Tuning an antibody Fv against a bacterial acylphosphatase

This site on a bacterial acylphosphatase poses a mixed chemical problem. Aromatic side chains lie among charged ones on its helices, while neighboring loops offer a tryptophan and backbone groups that need hydrogen-bond partners. A binder has to cover the greasy parts without stranding the polar ones. All structures and binding effects here are computed from a model's assessment of the interface, not measured.

Target: MVILKAKIYGKVQGVWFRKYTYDFAKCIGLVGIVKNLEDGSVLAKVSGRDDKLEQFKEFLVKGSPDSRVDKIDYSWQDSSTEYLTFEIES

Starting Fv: VH: EVQLVQSGAEVKKPGSSVKVSCKASGGSVKYSDISWVRQAPGQGLEWMGAIVFVIGIPNYAQKFQGRVTITADESTSTAYMELSSLRSEDTAVYYCARKIFGERLPDYWGQGTLVTVSS VL: NFMLTQPHSVSESPGKTVTISCTRSSGNFGNQYVQWYQQRPGSAPTTVIYEDDERPSGVPDRFSGSIDSSSNSASLTISGLKTEDEADYYCQSSEPDEPVNVFGGGTKLTVL

The two are predicted to dock like this:
């Protein structure tokens, strides 16, 4: 499974970023995870159709009402892991 | 220029429902949060819930869970708030307010919609 | 699950300075922004401070916002008071873990 990995920097924790990312991913049928990292960034790993992944990238730039996204680092990952749902990880 | 225009005042009987509209202008509404806030006569502001156009999944204040339905139609740039099982204490001015995601801009408020629930 | 407490009313003379407090009952303001709204009688609220201390275009620089972590409170300060500043003022912030907004009870400012 090909996974898009995004590391999102800025004011992205404590602003419901993960909650809105979860809702959007469920809305458009993507699978994966979103979690807070100890350095204050957010990590998303997501898989699905290419056109939905492009919509997801557009969404991440906006994030949530109170977020400020300064930078997003994208990478692709070949993984034997197969996500069945989209979940928030603690 | 961001503007929010709400539907006109309504007079309702107890037990009925009301649906208030909020039409947004001034750019794309896709990444906009529309909140609904009410104010009973002589009282303060009370947040009811909100919706984001591109997501379409509302979040509600617990007090209104089960009575309020908030929806959004991106194609008409319009959000709606429907309040059911109306009581006289639901008499209030109902406001919508818009926050644009990721922009360093203030919230923008609609003009308000007076809903009167006659006993 | 917190409350924002404001004084019910404040008054001060034209040309003077007033500060309206907004005290958070639990937790701290942290990453959650504080907004301040002005509401004149019969009118919709308008934003006078957002993101803790930013002024919208058209709001005079005599309006300022601040956060005091030690008292767990936000403040709206209005200097050089004018009679046109007479209004109700509301603070607003958010729950950290749920997408829920919380308003203060409001403060009636009288300019005597």

Numbering is sequential along each chain. HC and LC mark the antibody's heavy and light chains, and residues without either prefix belong to the target. At the start, the heavy chain mainly covers the helical patch around Y20, F24, E58, F59 and K62, while the light chain meets K11, D66 and the loop carrying W16. Each step makes an edit to the reference, meaning the best design so far.

Step 1 is LC E98I, in CDR-L3, and the modelled interface stays about the same. Glutamate and isoleucine both hydrogen-bond to W16 through their backbone, which probably explains why trading a charge for a hydrocarbon matters so little. The edit is not kept.

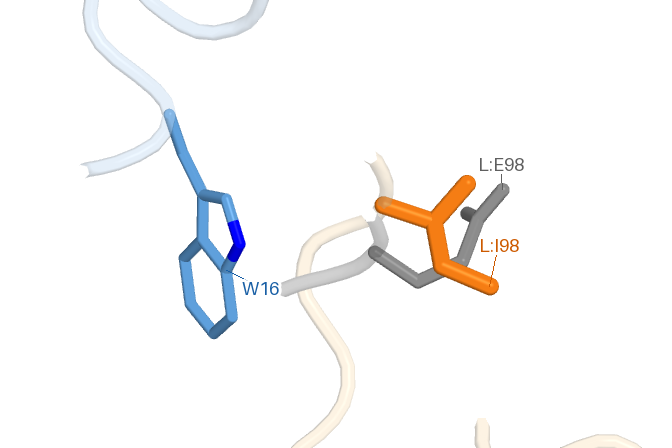
LC E98I beside target W16, with the old side chain in gray, the new one in orange and the target in blue. The close-ups each come from a single predicted structure, whose polar contacts are dashed; the description keeps to bonds found in a majority of the models.

In step 2, LC E95D, the modelled interface deteriorates. This CDR-L3 residue keeps its charge and its backbone bond to W16, but its neighbors change partners. LC S94 leaves W16 for a hydrogen bond to D66, LC E98 loses its bond to W16, and farther away HC V54 comes off F59. The shorter side chain may disturb how the loop sits around the tryptophan.

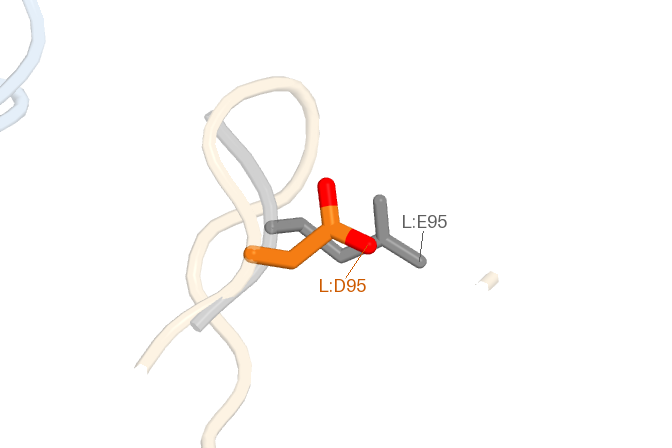
LC E95D, with no target residue near enough to be drawn.

Step 3 puts HC G102L into CDR-H3, and the modelled interface deteriorates sharply. The glycine only grazes K62, S64, P65 and S67. The leucine variant cannot be placed reliably, so there are no new contacts to read. Glycine fits tight spaces and allows unusual backbone angles, and either property could be needed here.

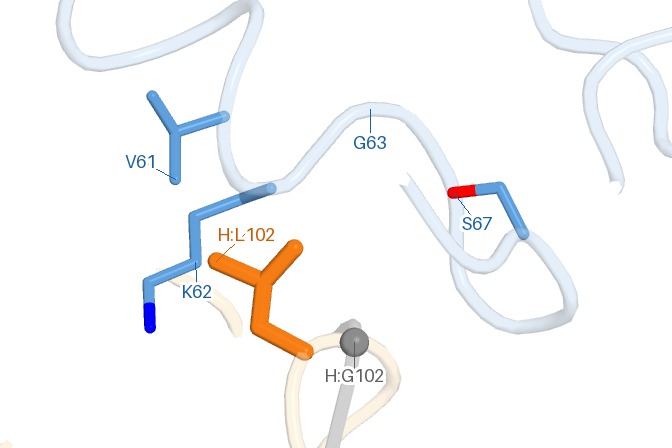
HC G102L laid onto the reference pose, near target V61, K62, G63 and S67.

With LC P99Y, step 4, the modelled interface deteriorates. Proline in CDR-L3 rests against W16 and Y20. Tyrosine keeps both, reaches K19 and hydrogen-bonds to D23, and HC D33 gains a bond to Y20. In CDR-H2, however, HC V54 loses F59, HC I55 loses Y20 and HC I57 loses D23. The large ring seems to win its contacts at the heavy chain's expense.

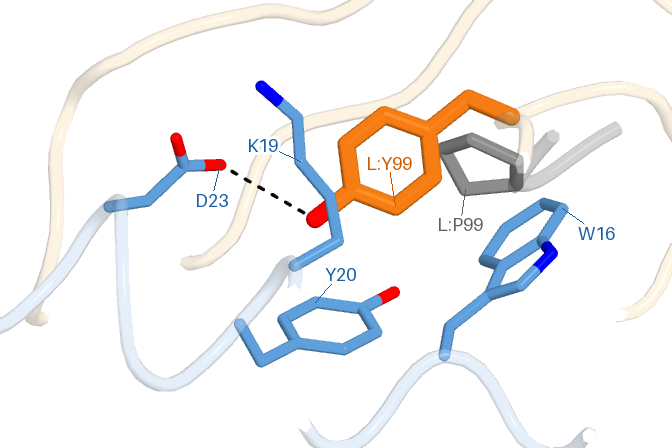
LC P99Y among target W16, K19, Y20 and D23.

Step 5, HC R104Y in CDR-H3, brings a large deterioration in the modelled interface. The arginine lies against R68, an apparently awkward pairing of positive charges. Tyrosine removes that pairing, still touches R68 and adds a hydrogen bond to the V69 backbone, while HC V54 loses F59. These contacts do not explain so large a drop. Arginines can stack despite their charge, so the original pair may be less costly than it looks.

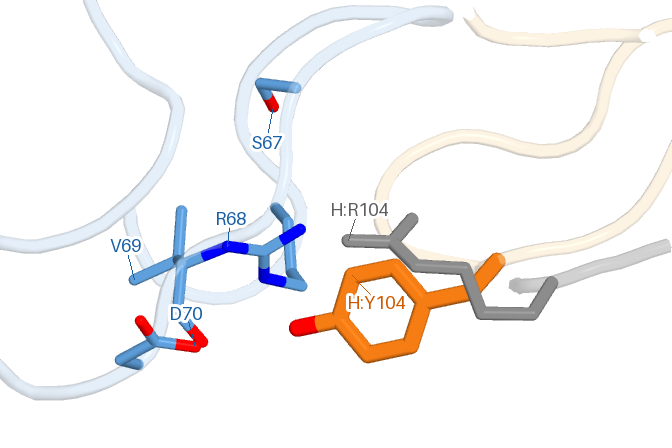
HC R104Y next to target S67, R68, V69 and D70.

Step 6 tries HC Y31L in CDR-H1, and the modelled interface deteriorates severely. Tyrosine hydrogen-bonds to E58 and lies against E58, F59 and K62, whereas leucine leaves the binding pose uncertain. A flat ring with a polar tip suits this mixture of aromatic and charged neighbors, and hydrophobicity alone apparently cannot replace it. The starting Fv is still the reference.

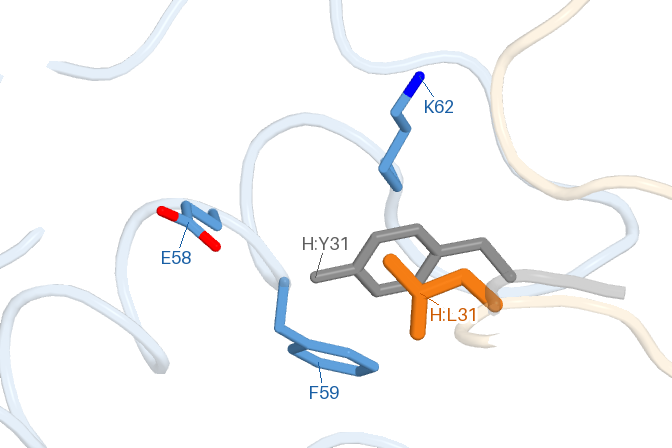
HC Y31L with target E58, F59 and K62.

For step 7 the edit is LC N101V, and the modelled interface improves. Both side chains make only glancing contact with W16 from CDR-L3, so the direct contacts say little. The visible gain is a salt bridge between LC D97 and R18. Valine, being branched close to the backbone, may settle the loop into a shape that permits it. This variant becomes the reference.

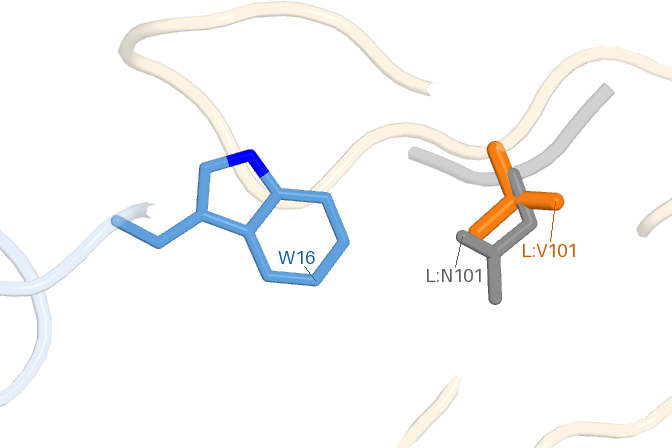
LC N101V near target W16.

Step 8 makes the edit HC F101L in CDR-H3, which improves the modelled interface. In the current reference, phenylalanine spreads across Y20, F59 and K62 through P65, whereas leucine touches only K62, S64 and P65. Around it, HC D33 trades P65 for a hydrogen bond to Y20, HC K99 leaves P65, and HC I55 leaves Y20. Meanwhile LC N31 closes onto K11, and the backbone of LC Y33 bonds to D66. A smaller hydrophobe plausibly lets both chains seat better. The edit joins LC N101V in the reference.

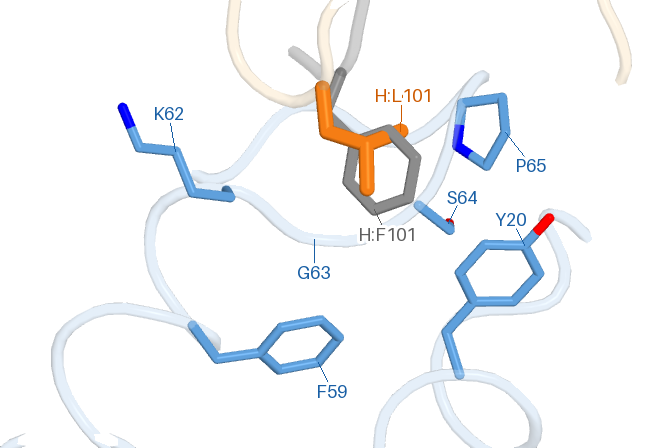
HC F101L with target Y20, F59, K62, G63, S64 and P65.

At step 9, HC I55F, the modelled interface deteriorates. Isoleucine in CDR-H2 fits against D23, F24 and F59. Phenylalanine retains D23 and F24 and picks up Y20 and C27, but gives up F59. Bridging F24 and F59 with a compact side chain may be worth more than extra contact along a single helix.

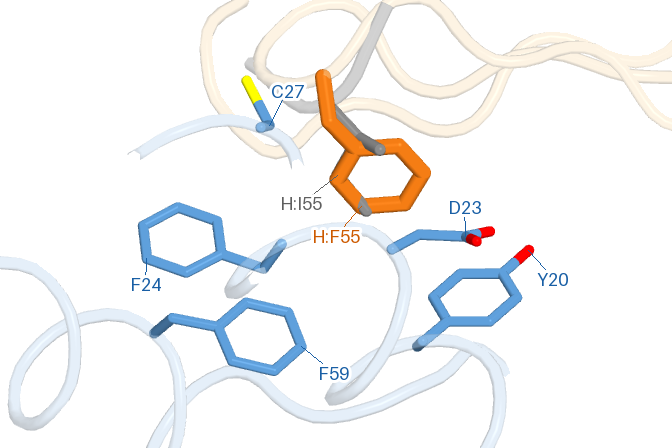
HC I55F among target Y20, D23, F24, C27 and F59.

Step 10 is HC Y31R, and the deterioration in the modelled interface is large. Arginine could in principle pair with E58, but no dependable pose emerges to replace tyrosine's hold on E58, F59 and K62. Since leucine also fares badly, the position probably needs the aromatic ring, its hydroxyl or both. These variants cannot separate the two.

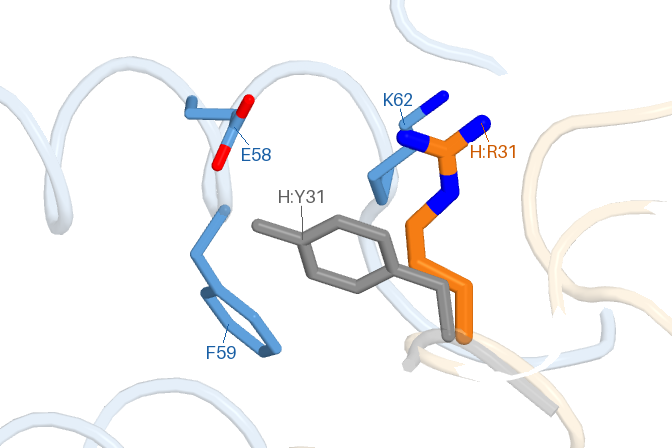
HC Y31R laid onto the reference pose, beside target E58, F59 and K62.

Step 11, LC N31I in CDR-L1, leaves the modelled interface essentially level. The binder's backbone bond to K11 survives. Asparagine's packing against K11 and its bond to the Q13 backbone give way to isoleucine contact with G14, and the bonds from HC D33 to Y20 and LC Y33 to D66 disappear. The new nonpolar contact may offset those losses. The reference stands.

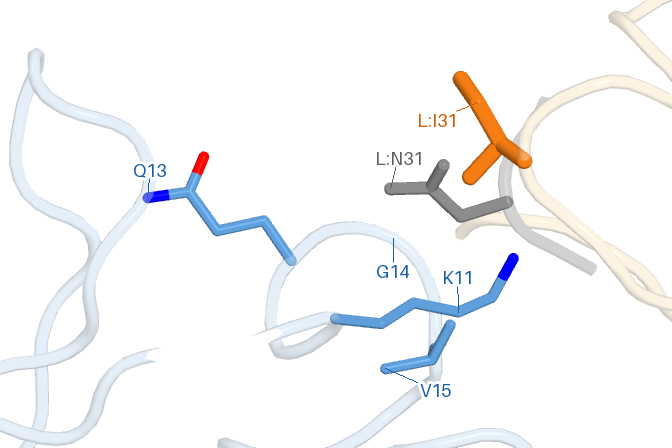
LC N31I alongside target K11, Q13, G14 and V15.

In step 12 the edit is LC S94Y, and the modelled interface holds steady. Serine in CDR-L3 touches W16, and tyrosine extends to D66 as well. LC Y33 gains a hydrogen bond to R68, but HC D33 loses its bond to Y20 and LC P99 comes away from K19. There appears to be room for a ring without any net benefit, and serine stays.

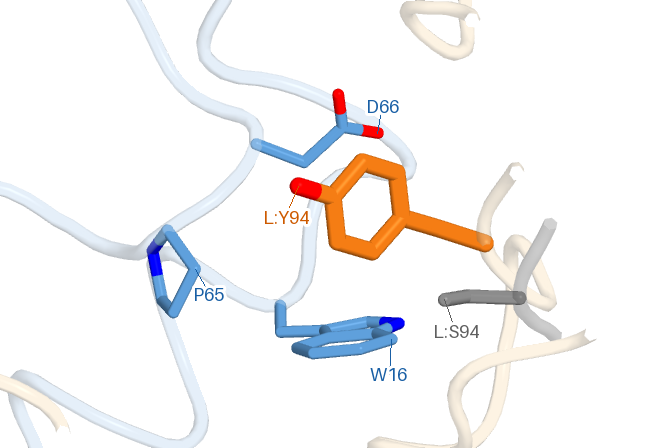
LC S94Y with target W16, P65 and D66.

Step 13 introduces LC P99V, and the modelled interface deteriorates. Proline sits against W16 and K19 in this reference, but the valine variant docks differently, with the new residue against I28. With tyrosine also unfavorable, bulk alone is an unlikely explanation. Proline's constrained backbone may be what keeps CDR-L3 in shape.

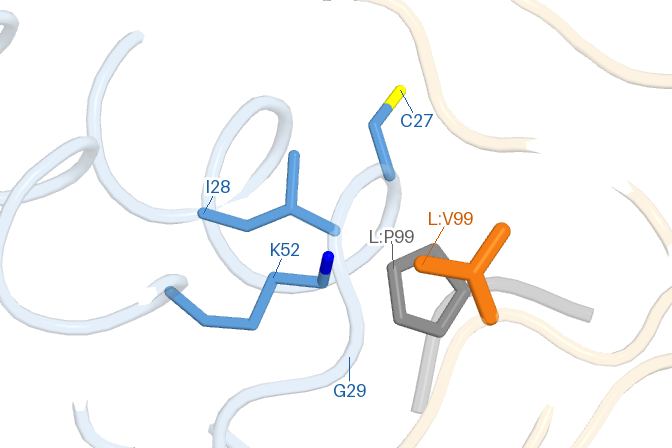
LC P99V with the old binder laid onto the new pose, near target C27, I28, G29 and K52.

With LC Y33W in CDR-L1, step 14, the modelled interface shows no real change. Either ring lies against K11 and D66, and a hydrogen bond to D66 persists, now involving the target's backbone. HC N59 replaces HC D33 as the partner of Y20, and HC D33 and HC K99 regain P65, while HC L101 loses S64 and LC P99 loses K19. The exchanges seem to cancel, and tyrosine is retained.

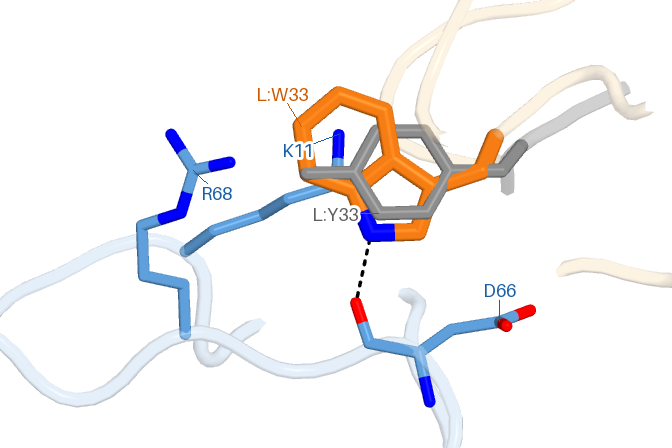
LC Y33W beside target K11, D66 and R68.

Step 15 is LC P96I, under which the modelled interface deteriorates. This CDR-L3 proline merely brushes G14, V15 and W16. Isoleucine adds a backbone hydrogen bond to W16, and HC D33 regains P65. However, the bonds from HC D33 to Y20 and LC Y33 to D66 are lost, as is the contact of HC L101 with S64. The proline probably contributes more through loop geometry than through direct contact.

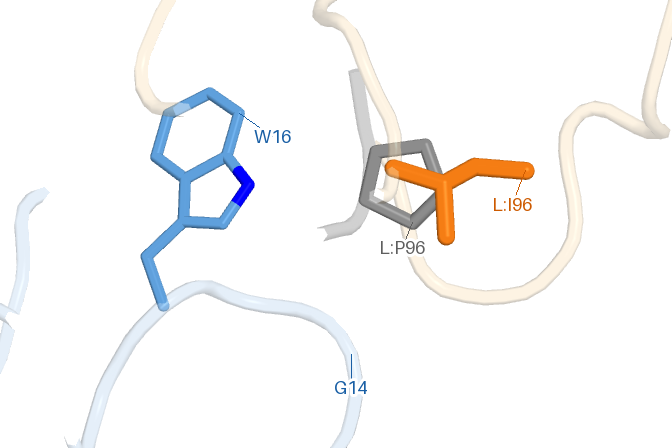
LC P96I near target G14 and W16.

The best design overall is LC N101V/HC F101L, whose modelled interface is greatly improved over the start and is predicted with confidence.

Final Fv: VH: EVQLVQSGAEVKKPGSSVKVSCKASGGSVKYSDISWVRQAPGQGLEWMGAIVFVIGIPNYAQKFQGRVTITADESTSTAYMELSSLRSEDTAVYYCARKILGERLPDYWGQGTLVTVSS VL: NFMLTQPHSVSESPGKTVTISCTRSSGNFGNQYVQWYQQRPGSAPTTVIYEDDERPSGVPDRFSGSIDSSSNSASLTISGLKTEDEADYYCQSSEPDEPVVVFGGGTKLTVL

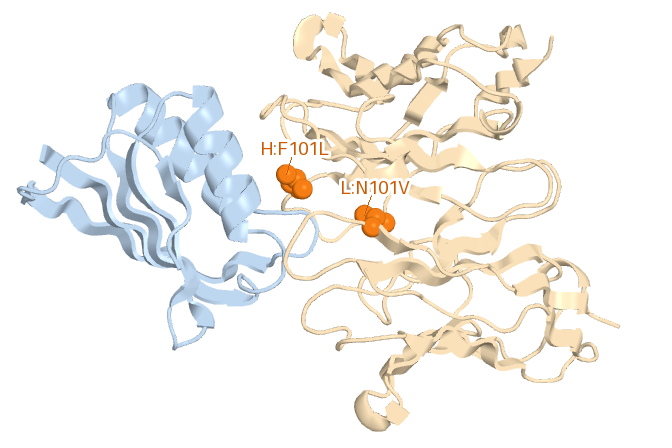
The whole final complex, with the target in pale blue, the binder in pale orange and the side chains of LC N101V/HC F101L as orange spheres.

On the target's helical patch, the predictions favor tyrosine at HC 31 against E58, F59 and K62, with HC K30 forming a salt bridge to E58. Nearby they prefer aliphatic side chains to phenylalanine: isoleucine at HC 55 against F24 and F59, and leucine at HC 101 against K62, S64 and P65. CDR-H3 does best keeping HC R104 and HC G102, whose backbone bonds to that of K62 in the final model.

Around K11 through W16, much of the predicted binding runs through backbone hydrogen bonds, so loop shape appears to count heavily. The favored CDR-L3 has glutamate at LC 95, prolines at LC 96 and LC 99, and valine at LC 101. LC positions 31, 33, 94 and 98 each tolerate the one substitute tried, without benefit. The predictions argue against enlarging the well-fitted aliphatic residues, replacing HC Y31 or those glycine and proline residues, and judging an edit by a new contact or a removed like-charge pair without checking the rest of the interface.